# Reshaping a nanobody against a ferredoxin-type protein

Our target is a 2Fe-2S ferredoxin-type domain-containing protein from Paraferrimonas.

Target sequence: MSWIYLKNHKPIFYADDNRTLLETLEDNKVESYSECRNGYCGTCRIKLVNGEVSYPDEPLSHVESDECLPCCCYPVGDVEVNIE

Starting nanobody, numbered sequentially along the chain: EVQLVESGGGLVQPGGSLRLSCAASGVTFDIVAVGWFRQAPGKGREFVATHYDEDDDYRTNYADSVKGRFTISRDNAGNSVYLQMNSLRAEDTAVYYCLFATVYGLTFRGGYQYWGQGTQVTVSS

Predicted structure:
């Protein structure tokens, strides 16, 4: 279990419940953006300020080390993200 | 001091029902999630259900193995969380733990997790 930290939202608990980062953000009413929801288009891309994420399947879109694709990744321990 | 007390476990036949309860005392921080986890002999602790406390239509999530059979609920007044377990199966045999996840304010790093002592559920014919 771990925590997701955001700039303007209470920390979000991640229960290791096999939900993606995007699904977890949506469950906590954090507005986010995605079109393909499978890492194909990259529209869900957000800043990964701290921590790590895992991708069970390698995303087709390019991902910088300070970014993540919430639609297809999972937190590894505590993470901090910035959605703007 | 935060204390979580689970109750309601026991021995039940396959197809039976149990209702687990978890009462929290001493909680002074905002509760952002509550949940149930379980640990079968020789296995790691696994997710069962969560209830996010943030909205008027509250969001719940269930492990696929229990979906449709288990229901998490919360008593807002009592700081209690419940797990209604129906159509129990032998593979549901485990120690069940309740969880309260809490935070200080909006942007603090260091959310807190509080766990109960566990209650044994045994499903056996």

Every structure here, and every verdict on binding, is computed rather than measured.

## 1. Val103→Ser

We begin in CDR3, where Val103→Ser is predicted to leave the complex about as stable as before. Valine rests against the target's Trp3 and Pro11, while the smaller serine keeps only Pro11. New contacts with target Asp27 and Asn8 may compensate. The starting design remains our baseline.

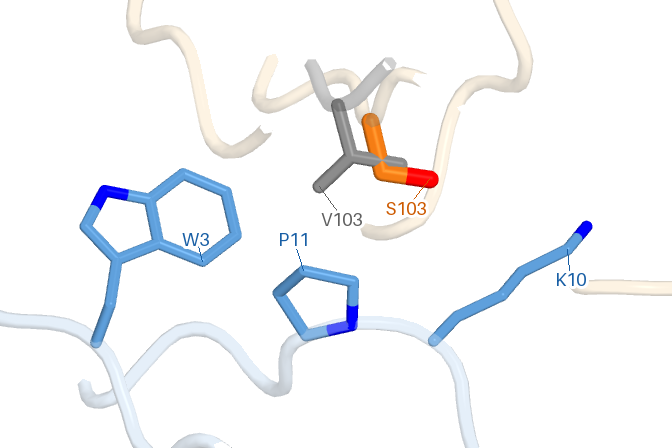
Val103→Ser beside target Trp3, Lys10 and Pro11, with the old side chain gray, the new one orange and target residues blue. Throughout, dashed lines are the polar contacts of just the one model drawn; some don't hold up in repeat predictions, and the text doesn't count them.

## 2. Leu99→Ile + Val103→Asp + Leu106→Arg

As I read the prediction, Leu99→Ile + Val103→Asp + Leu106→Arg is a large loss for binding. The original residues cover the target's Phe13, Trp3, Pro11 and Lys10, and the candidate cannot be placed reliably. Aspartate among rings and arginine beside a lysine are both plausible problems, but we cannot separate them. We keep the baseline.

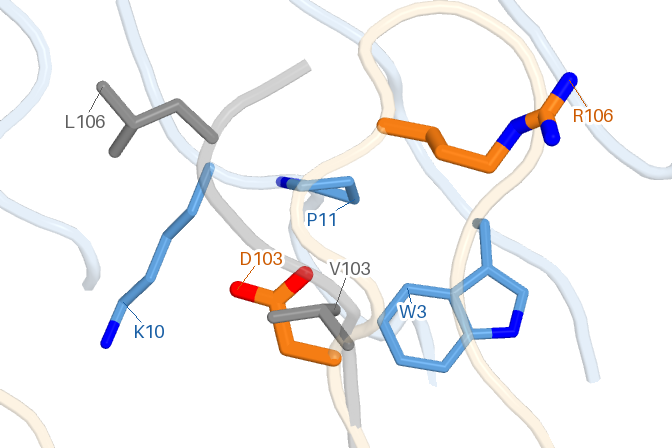
Val103→Asp and Leu106→Arg with target Trp3, Lys10 and Pro11.

## 3. Arg109→Gly

With Arg109→Gly, modelled binding improves over the baseline. This CDR3 position gives up a salt bridge to target Glu80 and now just grazes Tyr5. Another bridge, to target Lys29, also goes. In exchange, the binder's Phe108 settles on Tyr5, and hydrogen bonds form to target Asn28 and the Met1 backbone. Removing the long side chain probably lets the loop sit better. This is our new baseline.

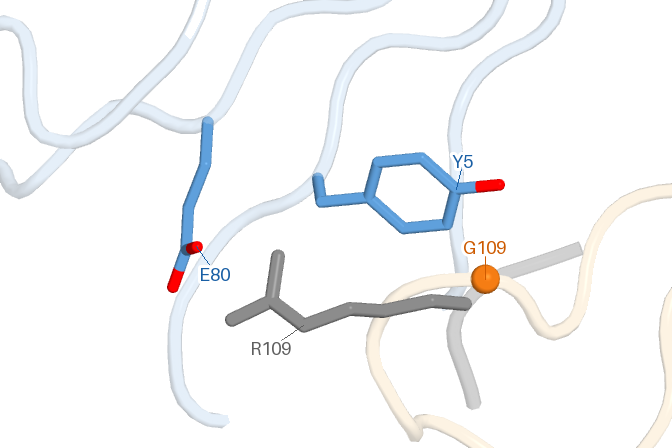
Arg109→Gly with target Tyr5 and Glu80.

## 4. Gly110→Asp

Predicted affinity for Gly110→Asp stays about the same. Either residue only brushes target Tyr5, so the added charge has no evident partner. A salt bridge appears between binder Asp30 and target Lys10 without clear benefit, and we leave the mutation behind.

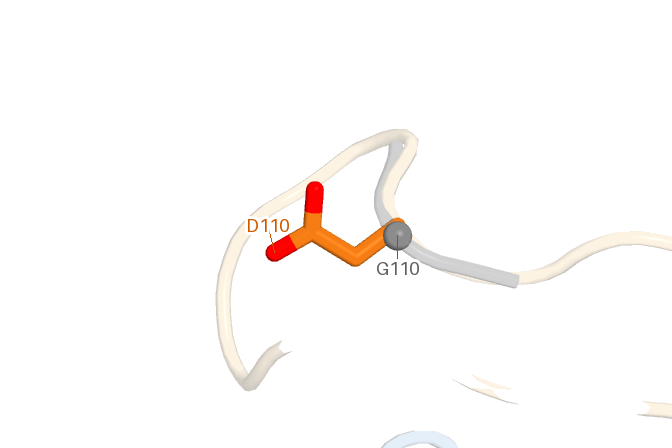
Gly110→Asp, with no target residue close enough to draw.

## 5. Val32→Arg + Glu54→Asp + Tyr112→Asp

If we build in Val32→Arg + Glu54→Asp + Tyr112→Asp, the target is expected to find a much looser partner. In CDR1, Arg32 keeps target Trp3 but loses Lys10, perhaps through charge repulsion. In CDR2, Asp54 gains a salt bridge to that lysine, while position 112 stays marginal. Binder Tyr52 also loses its hydrogen bond to the target's Phe13 backbone. No single culprit stands out, and the baseline stays.

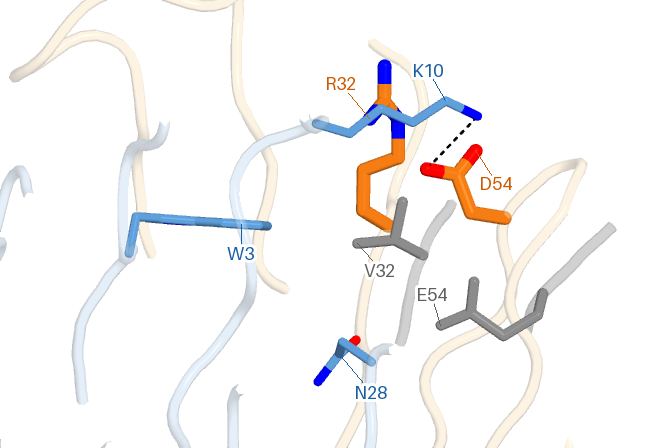
Val32→Arg and Glu54→Asp with target Trp3, Lys10 and Asn28.

## 6. Gly110→Ser

The computed outcome of Gly110→Ser is an essentially unchanged complex. Serine's backbone hydrogen-bonds to target Tyr5, which glycine only skims, and binder Phe108 reaches target Asp78 and Val79. Why these additions bring no gain is unclear. We keep glycine.

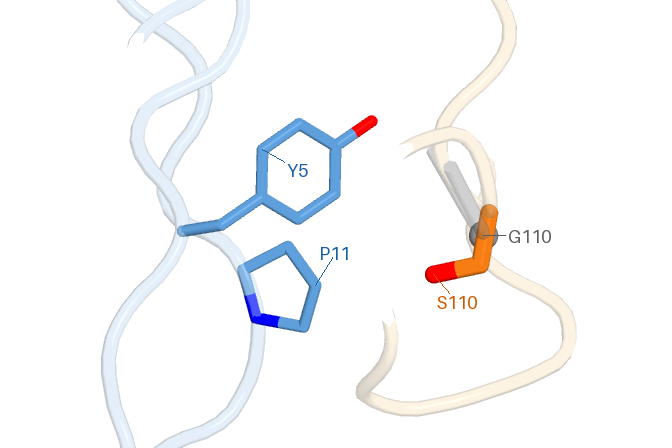
Gly110→Ser with target Tyr5 and Pro11.

## 7. Arg59→Asp + Gly111→Phe + Tyr112→Trp

To my eye, Arg59→Asp + Gly111→Phe + Tyr112→Trp is a heavy predicted loss, with no trustworthy binding arrangement. In the baseline, Arg59 hydrogen-bonds to target Asp27 and Asn28, Gly111 bonds through its backbone to Tyr5, and Tyr112 hardly reaches Trp3. An acid facing Asp27 could repel, and the larger rings could crowd the loop. We discard all three.

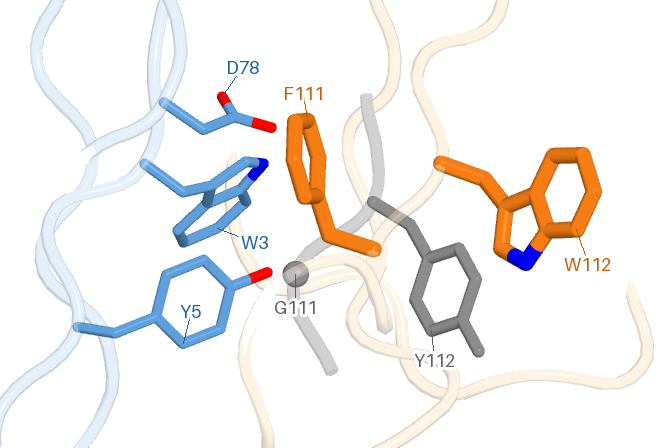
Gly111→Phe and Tyr112→Trp with target Trp3, Tyr5 and Asp78.

## 8. Leu106→Trp

With Leu106→Trp, computed binding improves on the baseline. Leucine contacts only target Lys10, whereas tryptophan spreads across Asn8, His9, Lys10 and Pro11. Its broad ring seems well suited to covering this target loop. Nearby, binder Phe108 extends to target Asp78 and Val79, and binder Gly110 makes a backbone hydrogen bond to target Tyr5. We carry tryptophan forward.

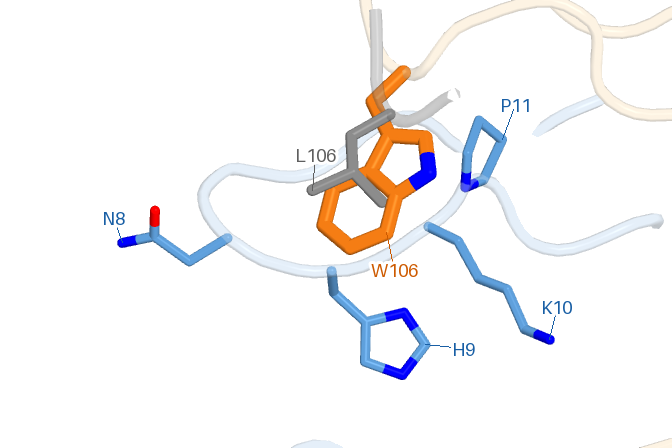
Leu106→Trp with target Asn8, His9, Lys10 and Pro11.

## 9. Thr107→Ser

For Thr107→Ser, predicted affinity hardly moves. Both residues have only glancing contact with target Tyr5, so threonine's extra methyl group appears to do little. The baseline stands.

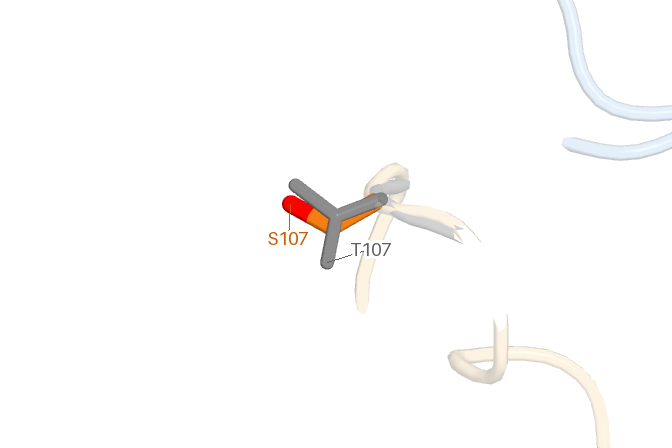
Thr107→Ser, with no target residue near enough to show.

## 10. Val32→Ile

Put Val32→Ile into the binder, and the target should find much the same partner, by prediction. Isoleucine keeps the contact with target Trp3 and drops the one with Lys10. Similar hydrophobic chemistry against the ring may be enough. We stay with valine.

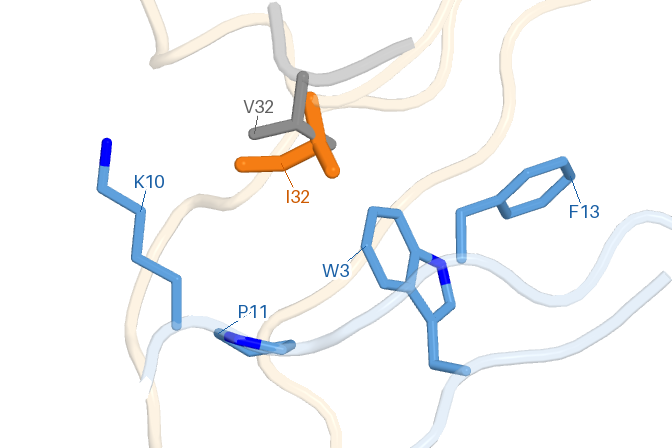
Val32→Ile with target Trp3, Lys10, Pro11 and Phe13.

## 11. Glu54→Tyr + Trp106→Leu + Phe108→Pro

Together, Glu54→Tyr + Trp106→Leu + Phe108→Pro destabilize the modelled complex. Tyr54 finds target Lys10, Asn28 and Lys29, but Leu106 lets go of Pro11. Where Phe108 spans target Tyr5, Asn50, Asp78, Val79 and Glu80, proline holds only Tyr5. The backbone bonds from binder Gly110 and Gly111 to that tyrosine vanish too. Reversing the helpful mutation at 106 probably contributes, and proline may distort the loop. We keep the baseline.

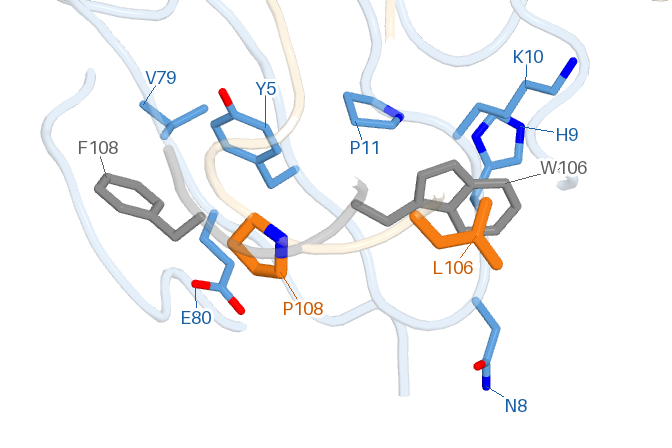
Trp106→Leu and Phe108→Pro with target Tyr5, Asn8 through Pro11, Val79 and Glu80.

## 12. Tyr52→Glu + Glu54→Leu + Phe108→Trp

I read Tyr52→Glu + Glu54→Leu + Phe108→Trp as a predicted gain. Position 52 leaves target Phe13 for a salt bridge with Arg19 and a hydrogen bond with Asn28. Leu54 lies against target Asn28 and Lys29, where glutamate had no lasting contact. Trp108 covers the same patch as phenylalanine.

Binder Asp53 and Asp55 now engage target Lys10, although binder Arg59 comes near the like-charged target Arg19, and hydrogen bonds from binder Arg59 and Asn61 are lost. CDR2 may fit better overall, but the credit belongs to the set. All three enter the baseline.

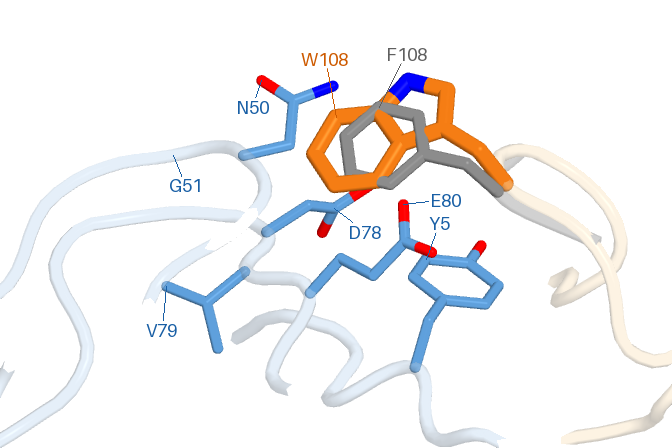
Phe108→Trp with target Tyr5, Asn50, Gly51 and Asp78 through Glu80.

## 13. Thr50→Ala

With Thr50→Ala, modelled binding deteriorates. Threonine only grazes target Ala15, and alanine makes no sustained contact. Yet binder Glu52 loses its bond to target Asn28 and approaches the like-charged Asp17, while binder Asp53 loses its bond to target Lys10. I suspect threonine helps position CDR2. We retain it.

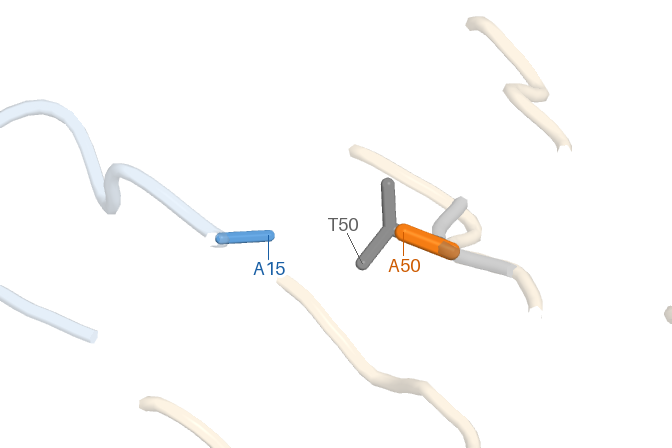
Thr50→Ala with target Ala15.

## 14. Glu52→Met + Leu54→Arg + Gly111→Val

Predicted affinity for Glu52→Met + Leu54→Arg + Gly111→Val drops sharply. Met52 trades the polar links to target Arg19 and Asn28 for contact with Phe13, and Arg54 loses hold of Asn28 and Lys29. Val111 presses against target Trp3, Tyr5 and Pro11, but loses the backbone bond to Trp3. Either loop could be responsible. The baseline is unchanged.

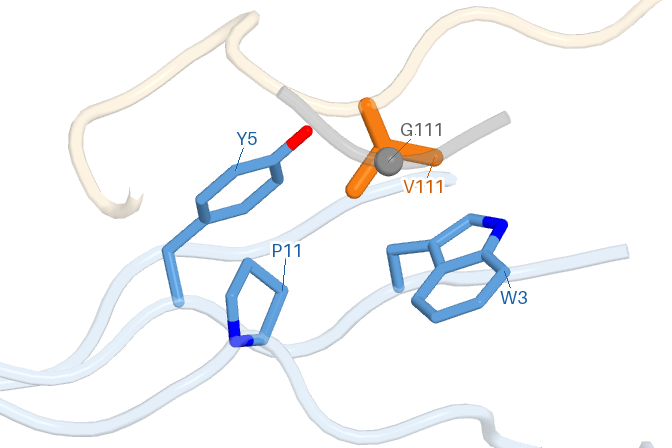
Gly111→Val with target Trp3, Tyr5 and Pro11.

## 15. Thr50→Asn + Gly111→Leu + Tyr112→Phe

Given Thr50→Asn + Gly111→Leu + Tyr112→Phe, the target is predicted to find a far weaker partner, and no dependable complex emerges. Thr50 and Tyr112 have little direct contact, whereas Gly111 bonds through its backbone to target Trp3 and Tyr5. Leucine may obstruct that close approach, though disturbing position 50 could also matter. We set this candidate aside.

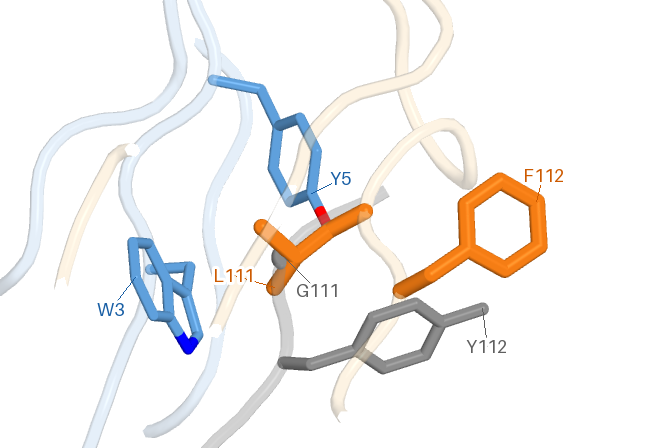
Gly111→Leu and Tyr112→Phe with target Trp3 and Tyr5.

## 16. Asp57→Ser + Thr102→Val + Gly109→Asp

The outcome of Asp57→Ser + Thr102→Val + Gly109→Asp is roughly unchanged predicted stability. Positions 57 and 102 remain on the fringe of target Lys29 and Trp3, respectively. Asp109 preserves the backbone bond to target Tyr5 despite sitting near Asp78, so glycine seems not to be essential here. We keep the baseline.

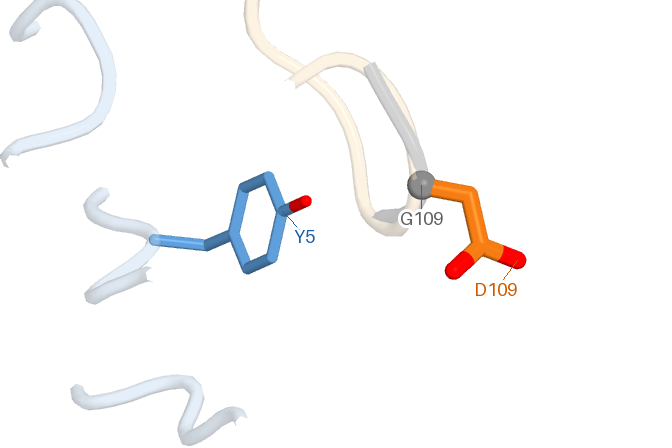
Gly109→Asp with target Tyr5.

## What this target wants

The best design is candidate 12, carrying Tyr52→Glu + Glu54→Leu + Leu106→Trp + Phe108→Trp + Arg109→Gly. It is predicted to bind far better than the start, with moderate confidence in the interface.

Final sequence: EVQLVESGGGLVQPGGSLRLSCAASGVTFDIVAVGWFRQAPGKGREFVATHEDLDDDYRTNYADSVKGRFTISRDNAGNSVYLQMNSLRAEDTAVYYCLFATVYGWTWGGGYQYWGQGTQVTVSS

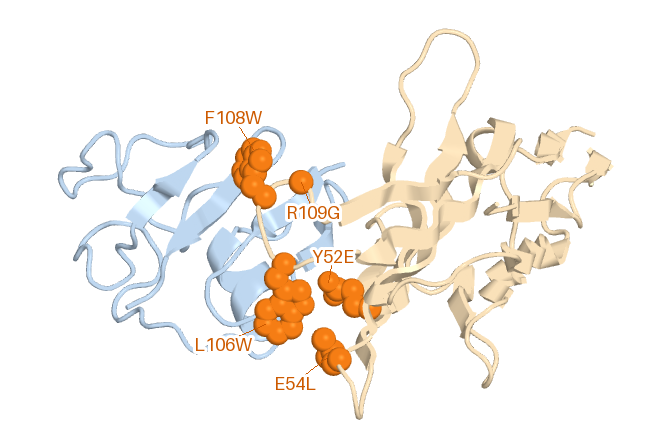
The final complex, with the target pale blue, the binder pale orange and the changed side chains as orange spheres.

The predictions favor broad aromatic side chains in CDR3: tryptophan at 106 over the target's Asn8 to Pro11 loop, and a large ring at 108 over Tyr5 and Asp78 through Glu80. Binder Val32, Ala33, Leu99, Ala101 and Val103 provide nonpolar cover for target Trp3 and Phe13, while framework Phe37, Phe47 and Trp115 cover the patch around target Met1 and Ala15.

Binder positions 109 to 111 bond through their backbone to target Tyr5, with 111 also reaching Trp3. Short side chains appear tolerated at 109 and 110. Glycine is safest at 111, since every candidate enlarging it fares far worse, though always alongside other mutations.

In CDR2, the favored combination is glutamate at 52 facing target Arg19, leucine at 54 against Asn28 and Lys29, and a supporting threonine at 50. The predictions argue against arginine at 109 and alanine at 50, and more tentatively against proline at 108 or new charges beside the target's Trp3.